# Reviewing a minibinder for a Bacteroidota response regulator receiver protein

The starting design is an 80-residue, three-helix minibinder that lays its first two helices against a response regulator receiver protein from Bacteroidota.

Target: MAITYAPKLRKVRRTPILVVENNPDQWLIIRAALAQSFPEVEPIWKNHPLQVLSFLDECASDSRSIPRLILMEPYLPNRKDGWALLEKIKAHPRYQLIPVVVMSHSEIVEDITEAYSMNIASYITKPTTYHKWVSCFQTLRRYWWEVVSFPTSA

Starting design: QELTIEELKEILKEFVESRKELFEILLENGDSEDDDLLEILISAFLEFMEYFLKYSKDNEPLYKEVKEYEEEFLKEIEKQ

Predicted starting complex, target first:
């Protein structure tokens, strides 16, 4: 195969997703697993609620830069910080339609129930090994890319 | 929550091995859709490796290992 790889590097644009995670070790795992299992997405990392809100406000001027998905840790670092951020996202007339997947170590039923009451797309308990993270994002890719992302406005 | 050096090396190894296998398949089968997928995979690989280098900068043995994998990968894709 005569691939012209080197001149075409970074030619293909990837789909932006927002990753909200205040722990850089967790971000490394998430970034690696996404790059391995869901390379079509371009993860944009924000580690603080104010950075998230600032980023979303900047996206308001260009619909192509709006993330198609938000992966969110709710403890940022406290539970109240994550719920306050989620409330602000869901109250926003433009951003309320962006699917939010909450990813947390918490298996507490109250956390899960409250998150779904805020109209999130899914609550995922953070996997315990890298391989399980890869499997988790392979599953997300299958449902998100093929089912949720089907163009209805073609 | 905190990643050990052993866990970091396992992540690096699994990531690099999974990418090498896929790249070999795509380079052998070469059609136009595969070219776009290959560019996506290369971009995702390089972006993660650059982040991992920054992440590991205070651990010199780990940094060197990540750097060696990245350099080996770049040599392989440039041969094509």
């Amino acid at each position: 195969m005569a691939i012209t790889y080197a001149p075409k590097l970074r030619k293909v644009r990837r789909t932006p997703i927002l990753v909200v995670e205040n722990n850089p070790d967790q971000w490394l795992i998430i970034r690696a697993a996404l790059a391995q299992s869901f390379p079509e997405v371009e993860p944009i990392w924000k580690n603080h609620p104010l950075q998230v809100l600032s980023f979303l406000d900047e996206c308001a001027s260009d619909s192509r830069s709006i993330p198609r998905l938000i992966l969110m840790e709710p403890y940022l670092p406290n539970r109240k910080d994550g719920w306050a951020l989620l409330e602000k996202i869901k109250a926003h007339p433009r951003y309320q339609l962006i699917p939010v997947v909450v990813m947390s170590h918490s298996e507490i039923v109250e956390d899960i129930t409250e998150a779904y009451s805020m109209n999130i797309a899914s609550y995922i308990t953070k996997p315990t090994t890298y391989h399980k993270w890869v499997s988790c994002f392979q599953t997300l890719r299958r449902y998100w890319w093929e089912v949720v992302s089907f163009p209805t406005s073609a | 929550q905190e990643l050990t050096i052993e866990e970091l090396k396992e992540i690096l190894k699994e990531f690099v091995e999974s990418r090498k296998e896929l790249f070999e398949i795509l380079l052998e089968n070469g059609d136009s859709e595969d070219d776009d997928l290959l560019e996506i995979l290369i971009s995702a690989f390089l972006e993660f490796m650059e982040y991992f280098l920054k992440y590991s900068k205070d651990n010199e043995p780990l940094y060197k290992e990540v750097k060696e994998y990245e350099e080996e990968f770049l040599k392989e894709i440039e041969k094509q």

Binder Phe15, Phe48, Tyr51, Phe52 and Tyr55 line the target helix spanning Pro24 to Gln36. The binder's first helix also reaches target Tyr130 and His131, while its second extends to loops carrying target Val12, Arg14 and Pro39.

All structures and binding effects here are computed, and would take experiments to confirm. Each step starts from, and is compared with, the best design so far.

## Step 1: L22E and L37R

Binder Leu22, in helix 1, has no lasting target contact, and Leu37, in helix 2, only grazes target Glu40. The pair gives a large predicted gain and is kept. Arg37 forms a salt bridge with Glu40, despite target Arg141 nearby, while Glu22 stays off the interface. The bridge is the likely cause, though neither change is tested alone.

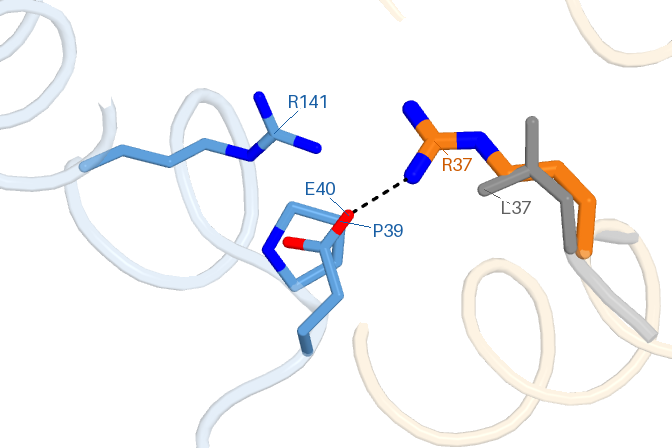
L37R beside target Pro39, Glu40 and Arg141, with the old side chain gray, the new one orange and target residues blue. Here and below, any dashes link polar atoms that lie close in one sampled model; the text follows the consensus of the predictions, so the two can differ.

## Step 2: L3V, E14H, I40E and E47W

Binder Leu3 touches target Asp25 and Ile29, Glu14 meets Tyr130 and His131, Ile40 covers Val12, Arg14 and Pro39, and Glu47 pairs with Arg14. The calculation strongly disfavors the variant and finds no reliable placement for it. Losing a salt bridge while charging a hydrophobic contact could be responsible.

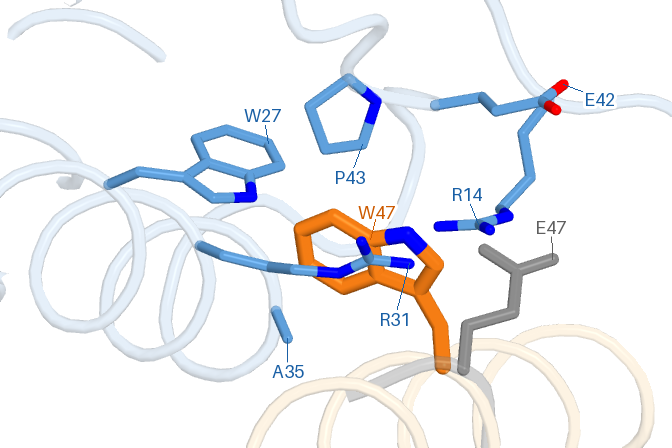
E47W overlaid on the earlier pose, near target Arg14, Arg31 and Glu42.

## Step 3: E14S

Binder Glu14 rests on target Tyr130 and hydrogen-bonds to His131. Serine leaves predicted binding about level and is not adopted. Only the Tyr130 contact survives, suggesting that the hydrogen bond adds little.

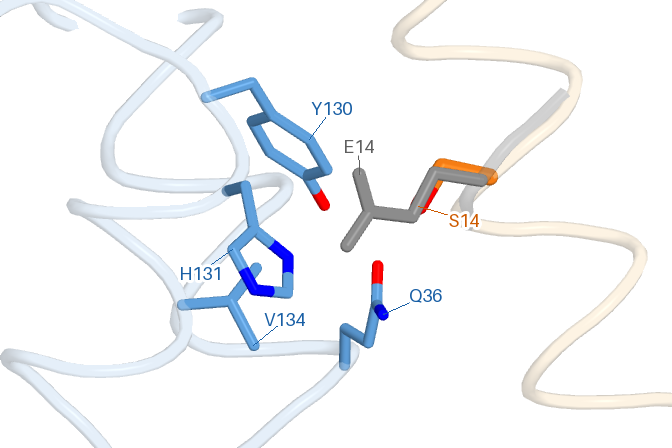
E14S near target Tyr130 and His131.

## Step 4: F15A and I40V

Binder Phe15 lies against target Ala35 and Gln36, and Ile40 against Val12, Arg14 and Pro39. Shrinking both brings a predicted loss. Ala15 hardly reaches the target, and Val40 trades Val12 for Glu40, so thinner packing at either site may be the cost.

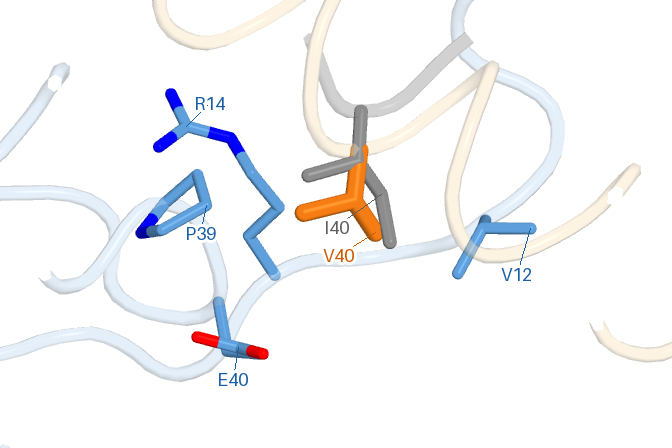
I40V among target Val12, Arg14, Pro39 and Glu40.

## Step 5: R37F, E39M, A44I and F48W

Along binder helix 2, Arg37 pairs with target Glu40, Glu39 touches Val12, Ala44 faces Ala35 and Pro39, and Phe48 covers Arg31 and Ala32. By the model, this variant is far less likely to bind. Its docking is uncertain, perhaps because a salt bridge disappears as two packed side chains grow.

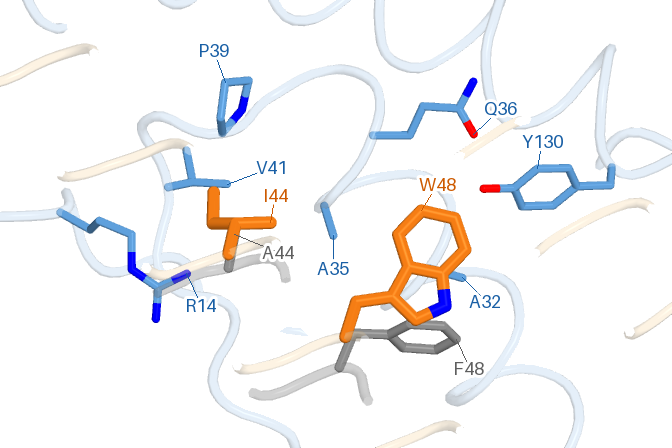
F48W and A44I near target Ala32, Ala35 and Pro39.

## Step 6: I42V

Binder Ile42, in helix 2, leans on target Tyr5. The calculation is essentially indifferent, so isoleucine stays. Valine makes the same contact, apparently without needing the extra carbon.

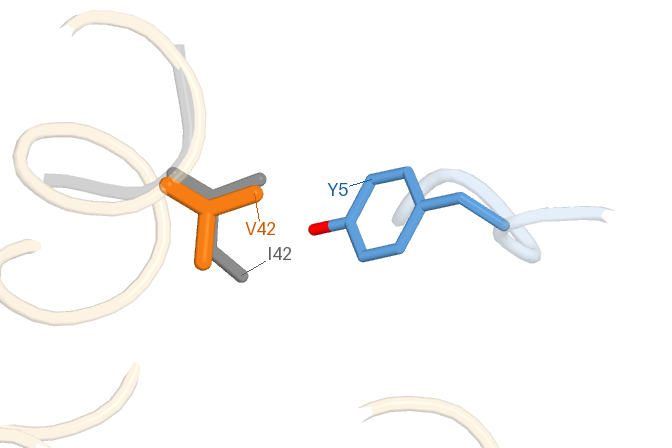
I42V beside target Tyr5.

## Step 7: E2Y, E47D, F48W and F52L

Binder Glu2 brushes target Asp25, Glu47 pairs with Arg14, Phe48 covers Arg31 and Ala32, and Phe52 touches Leu28. The result is a large predicted loss. The three helix positions keep their partners and new hydrogen bonds appear, but Tyr2 takes over the backbone bond to Asp25 from binder Leu3. That shift or tryptophan's bulk may matter.

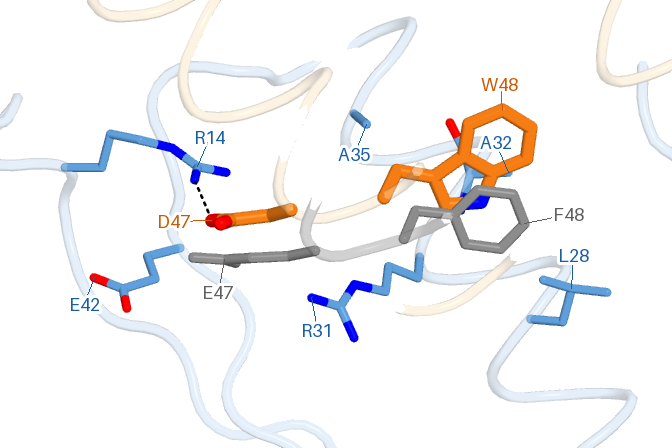
E47D and F48W near target Arg14, Arg31 and Ala32.

## Step 8: E14Y and Y55E

Binder Glu14 contacts target Tyr130 and His131, while Tyr55 hydrogen-bonds to Asp25 and touches Leu28. The pair is strongly disfavored by the calculation. Tyr14 additionally reaches target Gln36 and Val134, but Glu55 retains only Leu28. Replacing Asp25's hydrogen-bond partner with another acid probably outweighs the added packing.

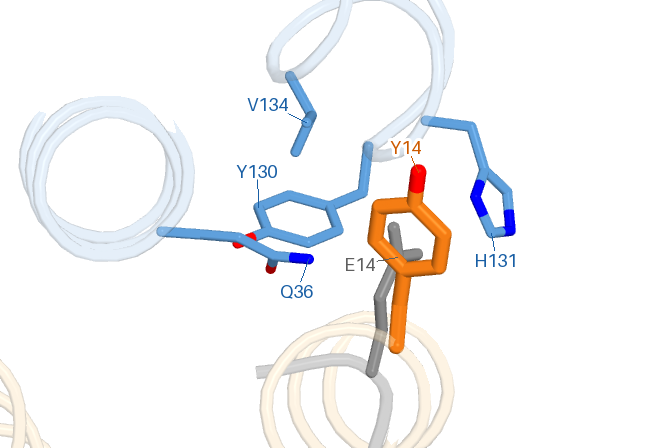
E14Y among target Gln36, Tyr130, His131 and Val134.

## Step 9: F15Y and L46W

Binder Phe15 sits on target Ala35 and Gln36, and Leu46 has no regular partner. Binding becomes much less likely, by the model. Tyr15 keeps both contacts and Trp46 adds target Tyr5, so the contacts leave the loss unexplained.

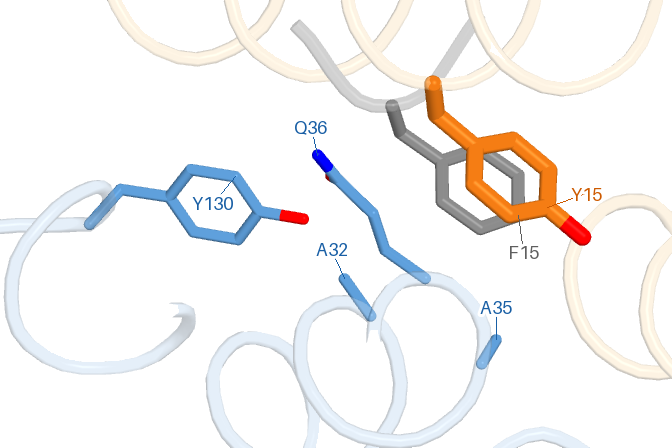
F15Y near target Ala32, Ala35 and Gln36.

## Step 10: L3F

Leu3, in the binder's opening loop, touches target Asp25 and Ile29, with a backbone hydrogen bond to the former. Phenylalanine produces a predicted loss. It holds only Ile29, suggesting that the ring keeps the loop from settling against Asp25.

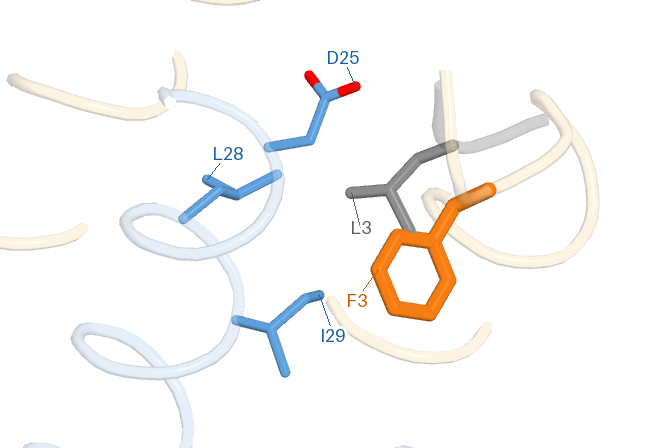
L3F beside target Asp25, Leu28 and Ile29.

## Step 11: E47D

Binder Glu47 forms a salt bridge with target Arg14 but lies near the acidic Glu42. Aspartate is favored by the calculation and carried forward. The bridge persists without that close approach, although binder Asp36 and Ile40 each lose a contact. Reduced repulsion is a tentative explanation, since Glu42 is close again in later models.

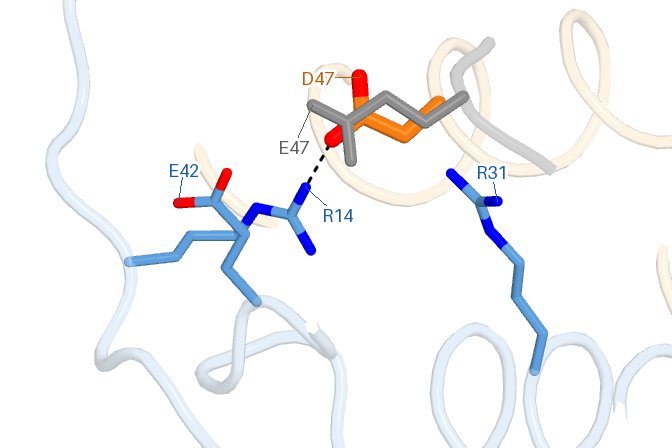
E47D among target Arg14, Arg31 and Glu42.

## Step 12: A44E and Y51K

Binder Ala44 faces target Ala35 and Pro39, and Tyr51 spans Trp27, Leu28 and Arg31. The predicted loss is large, and no dependable complex emerges. Both changes put charge onto largely nonpolar contacts, which probably cannot repay the cost of shedding water.

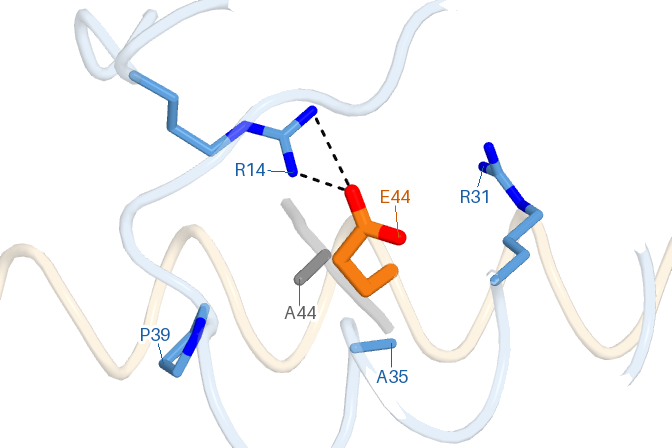
A44E near target Arg14, Ala35 and Pro39.

## Step 13: Q1D, A44M, Y51F and L74I

Binder Gln1 skims target Asn23 and Asp25, and Leu74 skims Ile3. Binder Ala44 and Tyr51 sit as in the previous step. The calculation strongly disfavors the set. Met44 adds target Arg14, Asp1 and Phe51 keep their contacts, and Ile74 lies clear. Binder Leu41 loses target Pro39, hinting that methionine wedges the surfaces apart, though the missing tyrosine hydroxyl may also count.

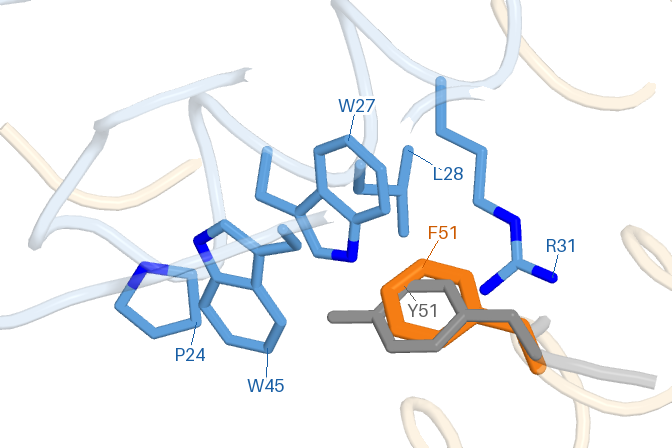
Y51F against target Trp27, Leu28 and Arg31.

## Step 14: R19L

Binder Arg19, in helix 1, lies on target Gln36 and hydrogen-bonds to its backbone. With leucine the design is more likely to bind, by the model, and the change is kept. Leu19 merely brushes target Ala35, but binder Ser43 gains target Lys11 and a hydrogen bond to the Val12 backbone, and binder Leu8 meets Leu28. The benefit may come from reseating the binder.

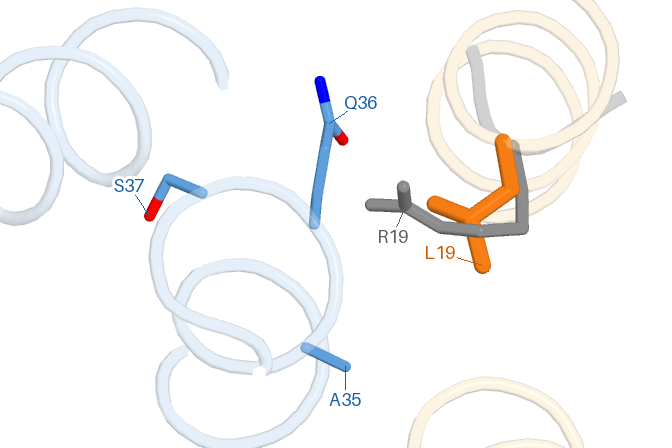
R19L beside target Ala35, Gln36 and Ser37.

## Step 15: L3I, L27G, R37Q and F48I

Binder Leu3 touches target Asp25 and Ile29, Arg37 pairs with Glu40, and Phe48 covers Leu28, Arg31 and Ala32. Binder Leu27 is off the interface. A large predicted loss follows. Ile3 adds Leu28, Ile48 swaps it for Ala35, and Gln37 reduces the salt bridge to a hydrogen bond. That weaker pairing may contribute, as may glycine loosening helix 1.

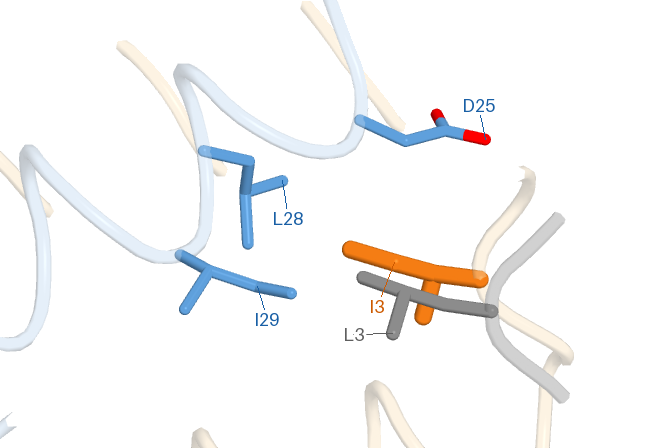
L3I beside target Asp25, Leu28 and Ile29.

## Step 16: E2A, E39A, D47I and F48W

Binder Glu2 grazes target Asp25, Glu39 touches Val12, Asp47 bridges Lys11 and Arg14, and Phe48 covers Leu28, Arg31 and Ala32. The model rates the variant far less likely to bind and cannot place it with confidence. Lost salt bridges and tryptophan's size are both plausible causes.

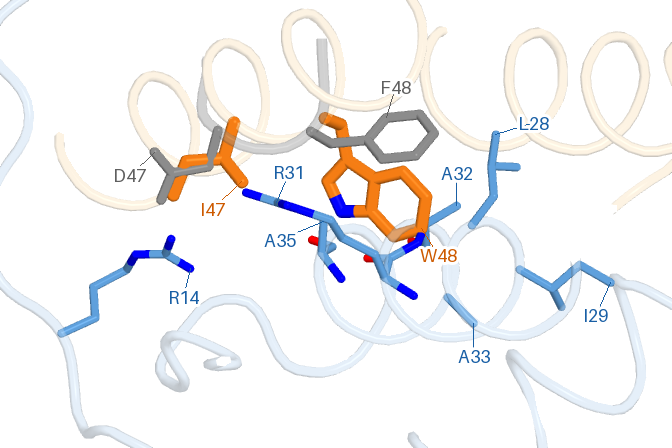
F48W and D47I overlaid on the earlier pose, near target Arg14, Arg31 and Ala32.

## Step 17: Q1S

Gln1, at the binder's tip, lightly touches target Asn23 and Asp25. Predicted binding is about the same, and glutamine stays. Serine is equally peripheral, which probably explains the indifference.

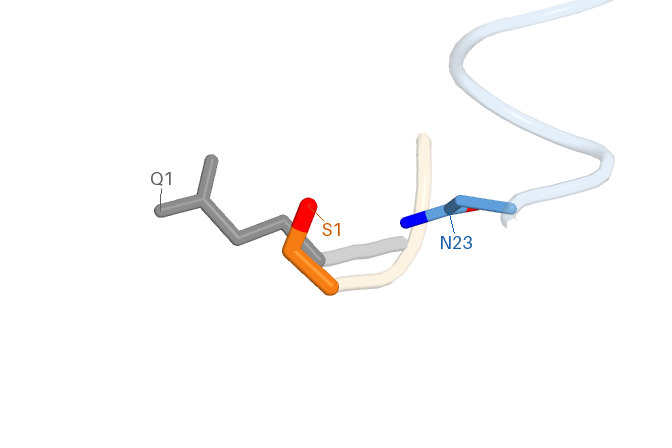
Q1S near target Asn23.

## Step 18: D35K

Binder Asp35, in helix 2, makes no persistent target contact. The charge reversal is neutral in the calculation and is not adopted at this step. Lysine also finds no partner, so it presumably has little to influence.

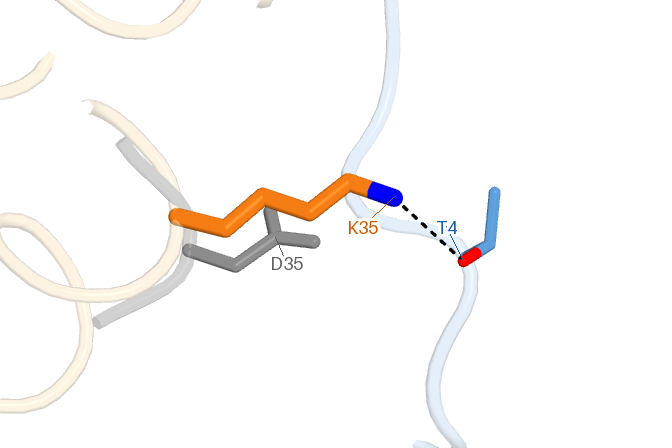
D35K with target Thr4.

## Step 19: F15V, D35K, I42V and E76V

Binder Phe15 rests on target Ala35 and Gln36, and Ile42 now on Leu9, while binder Asp35 and Glu76 lie clear. Together the changes give a predicted gain and are kept. Val15 moves to target Ala32, Lys35 grazes Lys8 and Leu9, and Val76 stays clear. Binder Phe23, Leu38 and Glu39 join Val42 around Leu9, although Ala44 and Phe48 lose some packing. Enclosing Leu9 may explain the gain. D35K and I42V were each neutral alone, but no single change can be credited.

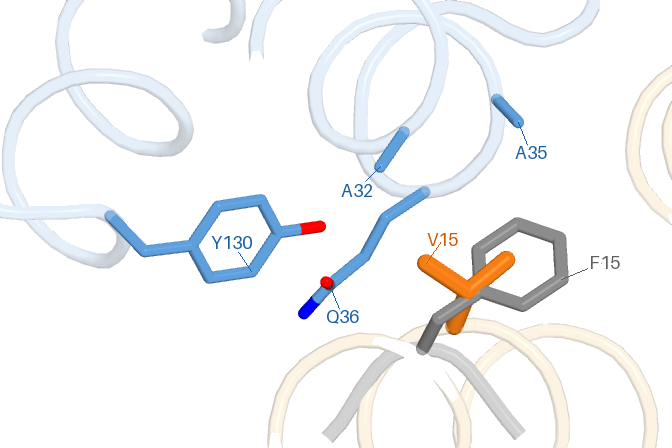
F15V near target Ala32, Ala35 and Gln36.

## The final design

The best design overall carries F15V, R19L, L22E, D35K, L37R, I42V, E47D and E76V. By the model, it is far more likely to bind than the start, and its interface is predicted with confidence.

Final design: QELTIEELKEILKEVVESLKEEFEILLENGDSEDKDRLEILVSAFLDFMEYFLKYSKDNEPLYKEVKEYEEEFLKVIEKQ

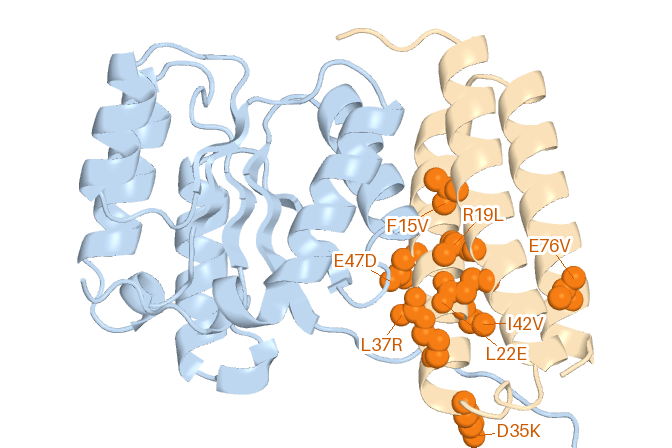
The final complex, with the target pale blue, the binder pale orange and side chains that differ from the start as orange spheres.

## What this target wants

The predictions favor a hydrophobic face with well-placed charges. Binder Leu3, Tyr51, Phe52 and Tyr55 gather around target Leu28, with Tyr55 hydrogen-bonding to Asp25. Binder Val15 and Phe48 cover target Ala32, Ile40, Leu41 and a small Ala44 meet Pro39, and Phe23, Leu38 and Val42 surround Leu9. The favored charges are arginine at binder position 37, facing target Glu40, and aspartate at 47, facing Lys11 and Arg14. Leucine is preferred to arginine at 19, while positions 1, 14 and 35 each tolerate a polar swap.

The predictions disfavor phenylalanine at binder position 3. They also argue against enlarging Ala44, replacing Phe48, charging positions 40, 51 or 55, and removing the salt bridges at 37 or 47, although that evidence comes only from combined changes.